A protein surface that mixes acidic, basic and nonpolar side chains poses an awkward chemical problem: a binder has to cover the greasy groups without stripping water from charges it cannot compensate. The target here, the protein with UniProt accession Q9LMT1, presented such a surface to a nanobody of 125 residues.

Target sequence: MLEKESDLTAMEKPNNKHAADSFSSEDLVSPVKKAKKSEEVSGGGEAVAAVGNREAEEDKPSFVSEEKKEFLVEADVAEDKGARHTMEDVWVVLPDASLDFPGTLRCAHFAIYDGHGGRLAAEFAKKHLHLNVLSAGLPRELLDVKVAKKAILEGFRKTDELLLQKSVSGGWQDGATAVCVWILDQKVFVANIGDAKAVLARSSTTNELGNHTEAGNPLKAIVLTREHKAIYPQERSRIQKSGGVISSNGRLQGRLEVSRAFGDRHFKKFGVSATPDIHAFELTERENFMILGCDGLWEVFGPSDAVGFVQKLLKEGLHVSTVSRRLVKEAVKERRCKDNCTAIVIVFKRV

Starting nanobody: QVQLVESGGGLVQAGGSLRLSCAASGRTFSSYAMGWYRQAPGKQRELVAAIYSGGSTRYGDFVKGRFTISRGNAKNTVYLQMNSLSVEDTAVYYCAAEYTVEDSETGFYYTEDYWGQGTQVTVSS

Co-folded model of the target and the binder:
């Protein structure tokens, strides 16, 4: 059995870091929320049903943000069922993610939700998570990293709370992992639950290369996410304290491999959490692109391998829509990925 | 700091077999991939075989089913079983690994490529 479970605890470092204006009935009501600075709260509008519809992406329009002239953000997605009969991956690509929460800060949002036991939880998260994050006070005027992280954290909590209520009433057993990105101005926030990954492609220092982005020089792959599996020490401890049993195959109650997910209502009592890891970084000239991928992608691509593949295609002048399609095609057709495969490529261009 | 140590190289007759080993030492870790590259005199280094964390494998086109990559029980060791060797397989074989490293300045995790010093494989006719 299997080499995977016994070694994955090794080199990984645990993350030790460790609703405003409103348009309510009468006039406006200052939304309020709570935490300590609980003055700004907004009961957000309805979920944006148009978010991430696949058919809307057929012609591959890339949205280019013009708000901050230093960087343009271009992104696209590709997906394939692989060898599965069903597609349980769901995605969001919103280069302008302001919705009903306007502001001076650029706001972009990208996500992959990898459903298990069906796609209902993944679809719920696609419909609700970003709206819940906005409603929880994601900064729209003045960037504050702590406020942004708090809004993201509350958005995850509320989304899972509402999903679990819906799951009880609807009889859903579904769950979903997530890897999510928000771009506010020039700051990138990455949040994850489960085993989907985000990888950043970053150039070396200018001293080594003579300039920031050099033809022919390999980009460094930076893994921005940590996997959440029941066998990992922090996750295992939470599960065992909650009365969960991790079987010899590494699965909670013999069934669930991931330790964090939306939904999975029957496993929540055993310590399955929707609490994300959240990391942030500033965009500089060194950050070239990101790859978000479900576990199917990363089973057949190492991070450096994927970054090199994408870099080669971008240097050939291919548009991000073609690059994302070629990446997924390589994974499925040439490398024989058996699972659902979804990838989002996000390119940062200087202007 | 990760170090990769190859063993198992040497002289072998055409049609013969060798088994290369690579052991990683240093900090305990998760790897995304481990594998083997080779470089013959006057040629560029080329992929021989890779094994990914999920167990998927890739081989260079020239391998044609003759070589098999596998991991040891401890997952800090990778093997290359080389069968049906020919003179064209004569090269220095390098173990390579892609490991996650924490950047102490930022706290992010990045990948680094680590290389062994190489082991000579010589196939005589």
């Amino acid at each position: 059995m299997l080499e995977k479970e016994s070694d994955l605890t090794a080199m990984e470092k645990p993350n030790n870091k460790h609703a405003a204006d409103s348009f309510s009935s009468e006039d406006l009501v200052s939304p309020v929320k709570k935490a300590k600075k609980s003055e700004e709260v907004s009961g957000g509008g309805e979920a944006v049903a148009a978010v991430g519809n696949r058919e809307a992406e057929e012609d591959k329009p890339s949205f280019v943000s013009e708000e901050k002239k230093e960087f343009l953000v271009e992104a696209d997605v590709a997906e394939d069922k692989g060898a599965r009969h069903t597609m349980e991956d769901v995605w969001v690509v919103l280069p302008d993610a302001s919705l009903d929460f306007p502001g001076t800060l650029r706001c972009a949002h990208f996500a992959i939700y990898d459903g298990h036991g069906g796609r209902l939880a993944a679809e719920f998260a696609k419909k609700h998570l970003h709206l819940n994050v906005l409603s929880a006070g994601l900064p729209r005027e003045l960037l504050d990293v702590k406020v942004a992280k708090k809004a993201i954290l509350e958005g995850f909590r509320k989304t899972d709370e509402l999903l679990l209520q819906k799951s009880v009433s609807g009889g859903w057993q579904d769950g979903a992992t997530a890897v999510c990105v928000w771009i506010l101005d020039q700051k990138v926030f990455v949040a994850n639950i489960g085993d989907a990954k985000a990888v950043l492609a970053r150039s070396s220092t200018t001293n080594e290369l003579g300039n920031h982005t050099e033809a022919g020089n390999p980009l460094k792959a930076i893994v921005l996410t940590r996997e959440h599996k029941a066998i990992y020490p922090q996750e295992r401890s939470r599960i065992q304290k909650s009365g969960g049993v991790i079987s010899s195959n590494g699965r909670l109650q013999g069934r669930l491999e991931v330790s964090r997910a939306f939904g999975d209502r029957h496993f929540k009592k055993f310590g399955v959490s929707a609490t994300p890891d959240i990391h942030a970084f500033e965009l500089t000239e060194r950050e070239n692109f990101m790859i978000l991928g479900c576990d199917g992608l990363w089973e057949v691509f190492g991070p450096s391998d994927a970054v090199g593949f994408v870099q080669k295609l971008l240097k050939e002048g291919l548009h991000v829509s073609t690059v994302s399609r070629r990446l997924v095609k390589e994974a499925v057709k040439e490398r024989r990925c058996k699972d659902n495969c979804t990838a989002i490529v996000i390119v940062f261009k200087r202007v | 700091q990760v170090q990769l140590v190859e063993s198992g190289g040497g002289l072998v007759q055409a049609g013969g077999s060798l088994r290369l080993s690579c052991a990683a030492s240093g900090r305990t870790f998760s790897s995304y991939a481990m594998g083997w590259y080779r470089q013959a005199p006057g040629k560029q280094r080329e992929l021989v075989a890779a094994i990914y964390s999920g167990g998927s494998t890739r081989y260079g086109d020239f391998v044609k089913g003759r070589f098999t990559i596998s991991r040891g029980n401890a997952k800090n060791t990778v093997y290359l079983q080389m069968n049906s060797l020919s003179v064209e397989d004569t090269a220095v074989y390098y173990c390579a690994a892609e490991y996650t490293v924490e950047d102490s300045e930022t706290g992010f995790y990045y990948t680094e490529d680590y290389w062994g010093q190489g082991t000579q494989v010589t196939v005589s006719s």

All structures were generated by a model, and every effect on binding was predicted from those structures rather than measured. Each trial made one or more swaps in the binding loops (CDR1, CDR2 and CDR3) of the incumbent, the best design up to that point. Residues are numbered sequentially along each chain, not by an antibody scheme.

## Trial 1: Swaps in all three loops

The first trial tried S30K in CDR1, S56Y in CDR2, and E98M and Y109M in CDR3. The starting nanobody had no reliable placement on the target, so the old residues had no known partners. Predicted binding stayed equally poor.

The variant could not be placed reliably either, leaving no contacts to interpret. The starting design remained the incumbent.

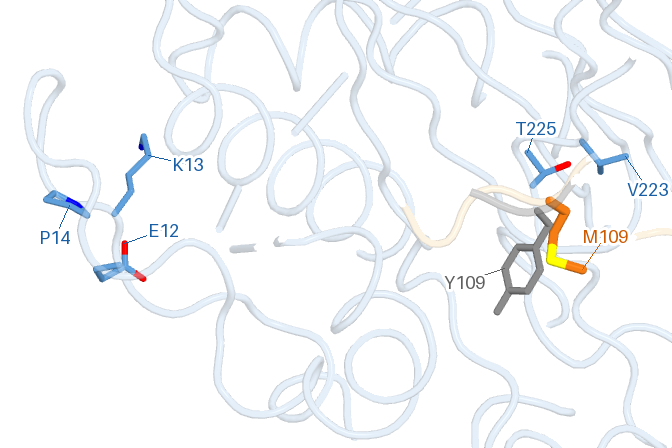
The binder's Y109M swap, with the old side chain in gray, the new one in orange, and target residues E12, K13, P14, V223 and T225 in blue. These views use one predicted model apiece and draw its polar contacts as dashes; the discussion ignores those that don't recur across predictions.

## Trial 2: CDR1 and the base of CDR3

R27S and T28I in CDR1 were combined with A97T in CDR3, again at positions without dependable contacts. For the binder carrying them, the modelled association was on par with the incumbent's, and just as poor.

Removing a positive charge and adding a little bulk had not settled the nanobody into a pose, and the variant was set aside.

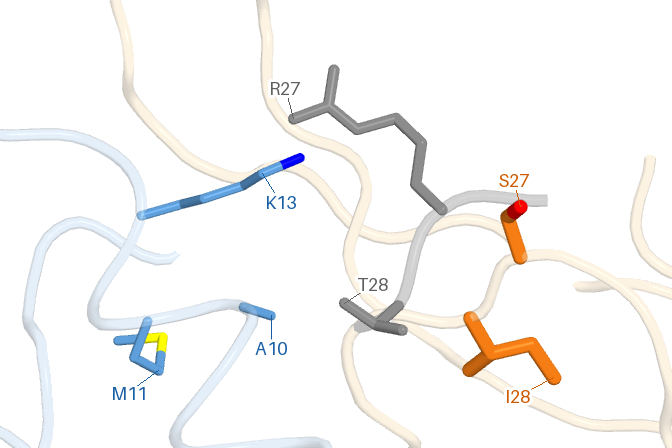
The binder's R27S and T28I swaps, with target residues A10, M11 and K13.

## Trial 3: Redistributing charge

R27S was tried again, now with G54K in CDR2 and V101T and E112T in CDR3. None of the outgoing residues had an identifiable partner. Applied to this binder, the swaps yielded a tighter predicted interaction.

The pose was still uncertain, so contacts could not explain the gain, and no single swap could take the credit. All four were carried forward in the new incumbent.

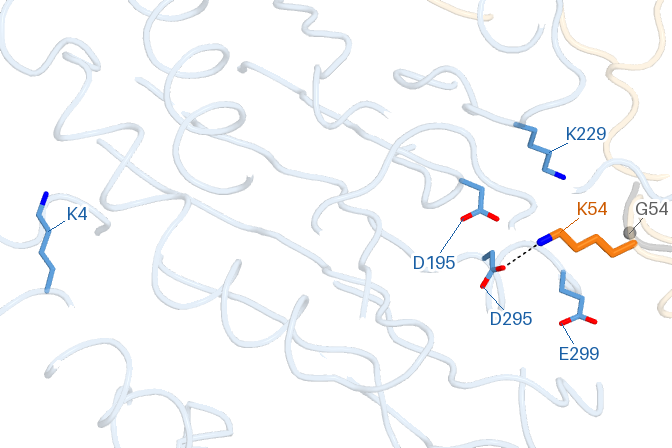
The binder's G54K swap, with target residues K4, D195, K229, D295 and E299.

## Trial 4: An amide and an arginine in CDR2

Y52N exchanged an aromatic ring for a small amide, while K54R kept a positive charge but changed its shape. What the old residues touched was unresolved. Versus the incumbent, the variant was predicted to bind worse.

No trustworthy pose emerged. Losing the ring was the larger chemical change and a plausible cause, although its effect could not be separated from that of K54R. Neither swap was kept.

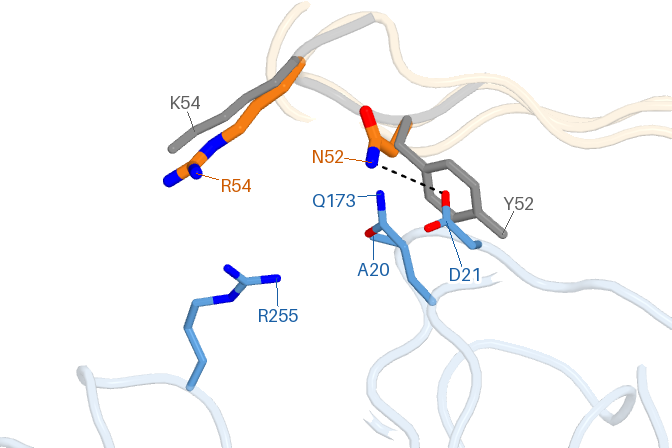
The binder's Y52N and K54R swaps, with the old binder overlaid on the new pose and target residues A20, D21, Q173 and R255.

## Trial 5: Changing aromatic bulk

Y52W enlarged a ring in CDR2, and F108G removed one from CDR3, in an incumbent whose contacts remained undefined. When binding was assessed, the variant was computed to bind about as strongly as the incumbent.

This variant could be placed. Its W52 lay against target K4 and L8 and hydrogen-bonded to the K4 backbone, while G108 only grazed target I222, V223 and L224. A gain at one position may have offset a loss at the other, or both may have mattered little. The incumbent stayed.

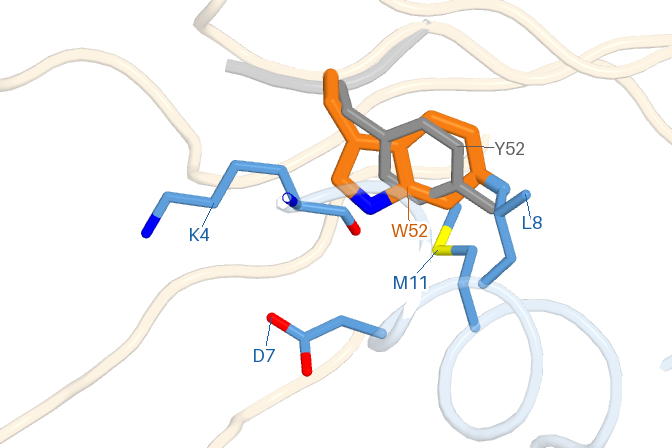
The binder's Y52W swap, with the old binder overlaid on the new pose and target residues K4, D7, L8 and M11.

## Trial 6: New residues and reversions

T28I and S31R in CDR1 came with D113Y in CDR3, while T101V and T112E restored two starting residues. The outgoing side chains had no established contacts. With these five swaps, binding to the target rose, according to the model.

The nanobody now had a defined pose, in which Y113 rested against target S304. Binder E112 brushed the same serine and R31 brushed target E3, while I28 and V101 found no lasting partner. Replacing aspartate with tyrosine may have suited a target helix that carried the acidic D305, but no variant isolated that swap. The whole set passed into the new incumbent.

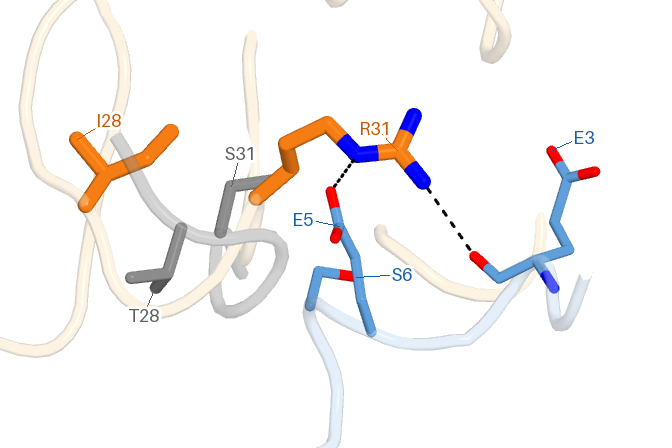
The binder's S31R and T28I swaps, with the old binder overlaid on the new pose and target residues E3, E5 and S6.

## Trial 7: Positions 31, 99 and 106

R31S was joined by Y99T and T106I in CDR3. In the incumbent, R31 skimmed target E3, Y99 had no regular partner, and T106 leaned on target F23. For the binder carrying these swaps, the predicted association was roughly level with the incumbent's.

The nanobody adopted a different pose, with I106 against target I222 and neither S31 nor T99 steadily engaged. Trading one nonpolar partner for another apparently brought no net benefit, and the incumbent was retained.

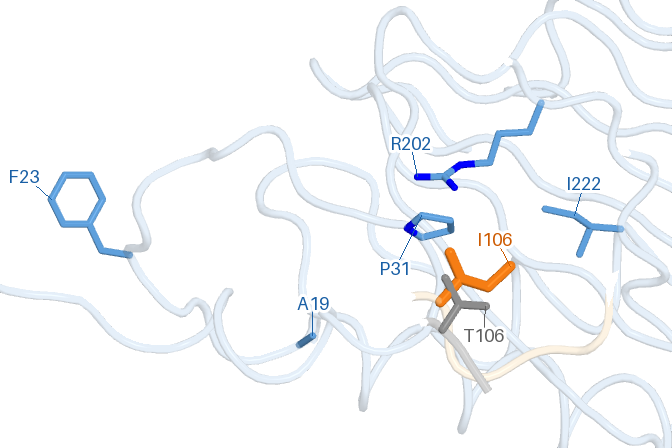
The binder's T106I swap, with target residues A19, F23, P31, R202 and I222.

## Trial 8: Positions 31 and 111

R31S, which removed the light contact with target E3, was paired with T111H in CDR3. The backbone of T111 hydrogen-bonded to the backbone of target A221 and to target S304. Its side chain bonded to both the backbone and side chain of S304, and the residue sat against target P303. The swaps yielded a far looser binder in the prediction.

The variant lost its defined pose and was dropped. Because R31S had been tolerated in trial 7, T111H was the likelier cause. A histidine ring probably could not reproduce the close hydrogen bonding of threonine's compact, hydroxyl-bearing side chain.

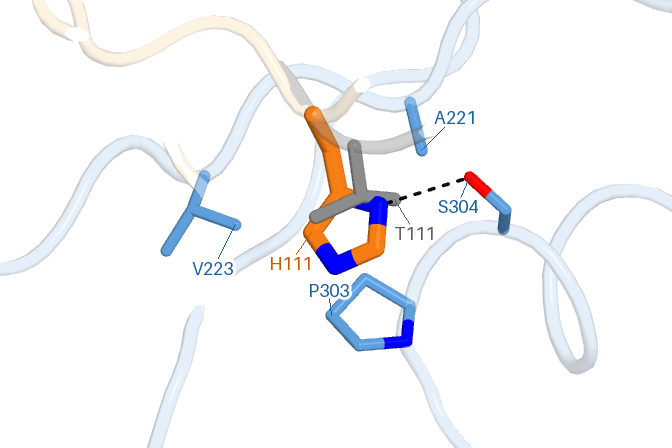
The binder's T111H swap, with target residues A221, V223, P303 and S304.

## Trial 9: Positions 31, 99 and 100

R31S came next with Y99V and T100E in CDR3. Apart from the glancing contact of R31 with target E3, the old residues had no consistent partners. Versus the incumbent, this variant was predicted to bind far better.

The pose shifted, yet S31 and V99 made no steady contact and E100 only just reached target V223. These contacts did not explain so large a gain. The swaps may have changed how CDR3 presented its other residues, or the added negative charge may have suited the site's basic side chains. All three were carried forward.

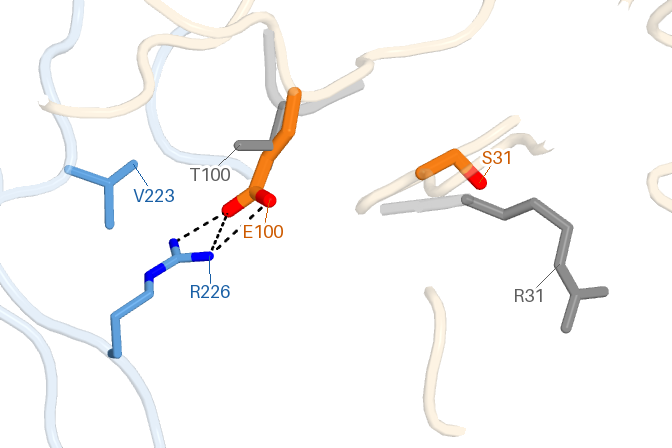
The binder's R31S and T100E swaps, with the old binder overlaid on the new pose and target residues V223 and R226.

## Trial 10: Neighbors in CDR1

S27F added an aromatic ring and I28T restored the original threonine, at positions that had no persistent contact with the target. Modelled binding dropped sharply.

The new residues made no lasting contact either, but the nanobody took a different pose. An indirect effect through the shape of CDR1 was possible, since a residue need not touch the target to influence how the loops sit. The incumbent stood.

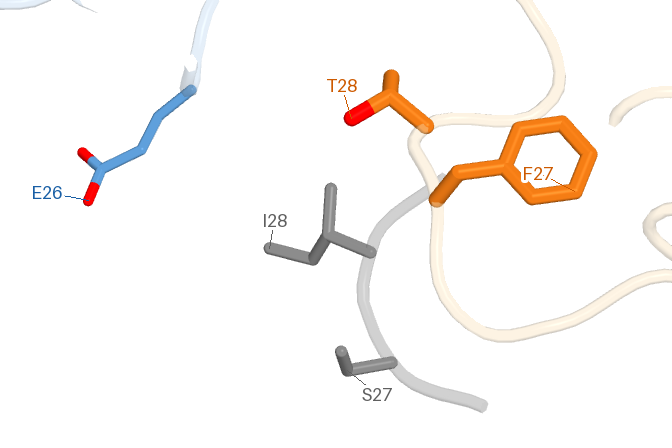
The binder's I28T and S27F swaps, with the old binder overlaid on the new pose and target residue E26.

## Trial 11: Acids in CDR2 and CDR3

K54E reversed a positive charge that lay close to target K229. Y110D replaced a ring that rested on target K220 and I222. For the binder carrying both, the computed association was strongly disfavored relative to the incumbent.

No reliable pose remained, and the swaps were discarded. On charge alone both looked reasonable, since each put an acid near a target lysine. However, aspartate could hardly cover I222 as tyrosine had, and the site also held acids, including D295 and E299, that might have repelled E54. Either swap could have been responsible.

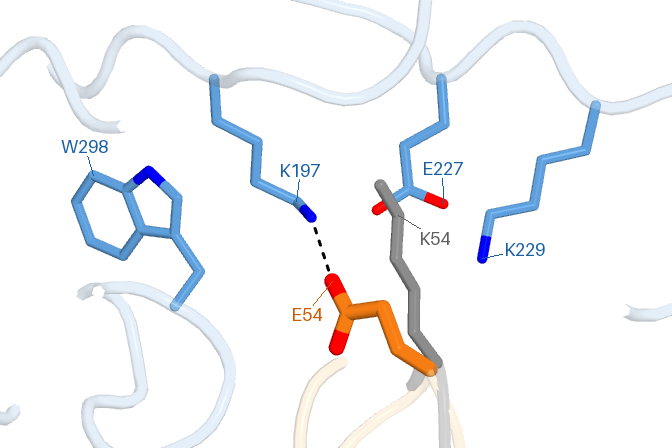
The binder's K54E swap, with the old binder overlaid on the new pose and target residues K197, E227, K229 and W298.

## Trial 12: Positions 28 and 104

I28T was paired with S104D in CDR3, and neither outgoing residue touched the target consistently. On assessment, the variant was expected to bind less strongly than the incumbent, though with some doubt.

The pose shifted without either new residue gaining a partner, so the contacts offered no explanation. I28T had now appeared in two setbacks against this incumbent, which hinted at an indirect role for isoleucine, although it was never changed alone. The incumbent was kept.

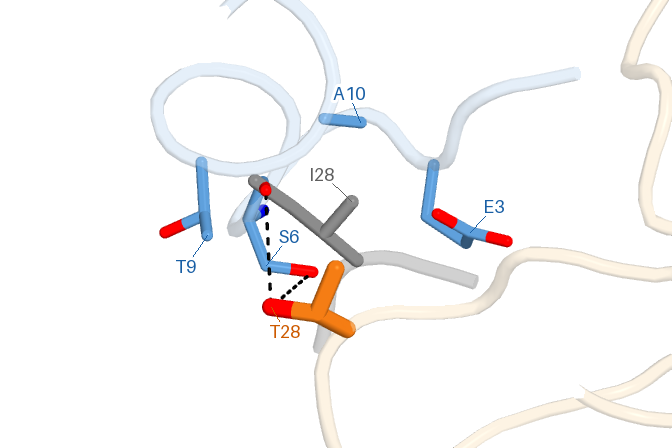
The binder's I28T swap, with the old binder overlaid on the new pose and target residues E3, S6, T9 and A10.

## Trial 13: A single swap in CDR2

Y52D was made on its own. The tyrosine had nestled against target E299, V300 and F301 and hydrogen-bonded to the V300 backbone. Applied to this binder, the swap yielded much weaker predicted binding.

The nanobody could no longer be placed with confidence, and here the loss belonged to one position. Aspartate presumably lacked the surface and reach to replace tyrosine, and it would have brought a negative charge toward target E299. Y52 was retained.

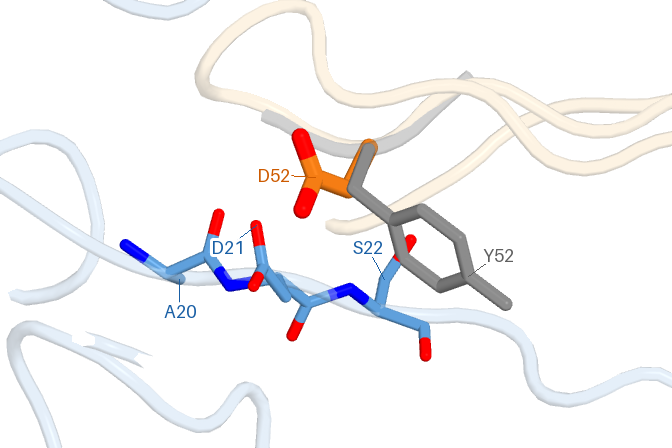
The binder's Y52D swap, with the old binder overlaid on the new pose and target residues A20, D21 and S22.

## Trial 14: Along CDR3

V101T, S104E and Y109W were made together. V101 and S104 had no stable partners, while Y109 formed a main-chain hydrogen bond with the backbone of target V223. Versus the incumbent, the variant was predicted to bind about equally well.

In a shifted pose, W109 kept that bond and added packing against target V223 and R226, while T101 and E104 stayed unengaged. A bond made by the backbone can survive a change of side chain, which may explain the tolerance. The incumbent was unchanged.

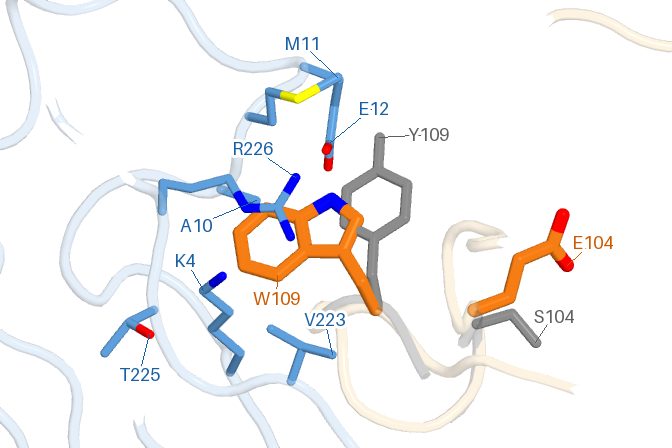
The binder's Y109W and S104E swaps, with target residues K4, A10, M11, E12, V223, T225 and R226.

## What the target asked of a binder

The best design overall came from trial 9. It differed from the start by R27S, T28I, G54K, Y99V, T100E and D113Y, had a confidently modelled interface, and was predicted to bind far better.

Final nanobody: QVQLVESGGGLVQAGGSLRLSCAASGSIFSSYAMGWYRQAPGKQRELVAAIYSKGSTRYGDFVKGRFTISRGNAKNTVYLQMNSLSVEDTAVYYCAAEVEVEDSETGFYYTEYYWGQGTQVTVSS

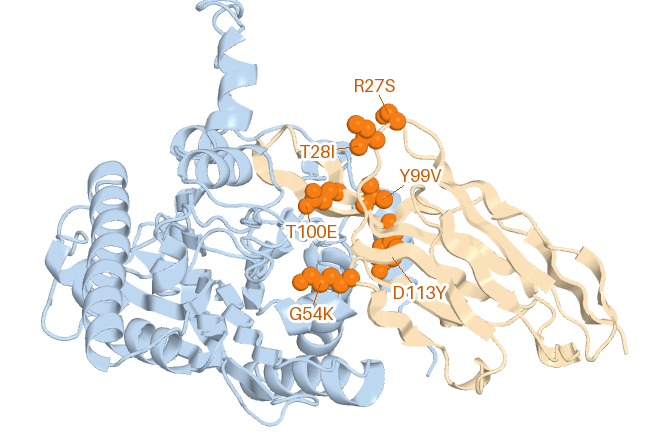
The whole final complex, with the target in pale blue, the binder in pale orange, and the side chains that differ from the start as orange spheres.

Most of the residues carrying this interface had been present from the start, so the gains may have come largely from positioning them. The predictions favored a CDR3 lying along a target strand, with binder Y109 and T111 bonded backbone to backbone with target V223 and A221. Aromatic side chains covered the adjoining surface, F108 on target I222, L224 and H279, and Y110 on target K220 and I222. Binder E98 and T111 hydrogen-bonded to target S304 at the start of a helix and joined Y32 against target P303. Acids supplied the salt bridges, from D103 to target K220 and from E105 to target R202 and R286.

In CDR2, the predictions favored an aromatic residue at position 52, where tyrosine covered target E299 to F301. Binder K54 and R58 sat near like charges, target K229 and R335, but no trial showed a benefit from relieving either.

Overall, the predictions favored keeping rings at 52, 108 and 110, a small hydroxyl-bearing residue at 111, and acids at 98, 103 and 105, although several of these preferences rested on modelled contacts alone. Position 109 appeared to accept tyrosine or tryptophan. The clearest change to avoid was aspartate at 52. Combined swaps also argued against histidine at 111, acids at 54 and 110 together, and treating CDR1 positions 27 and 28 as free to change because they lacked contacts.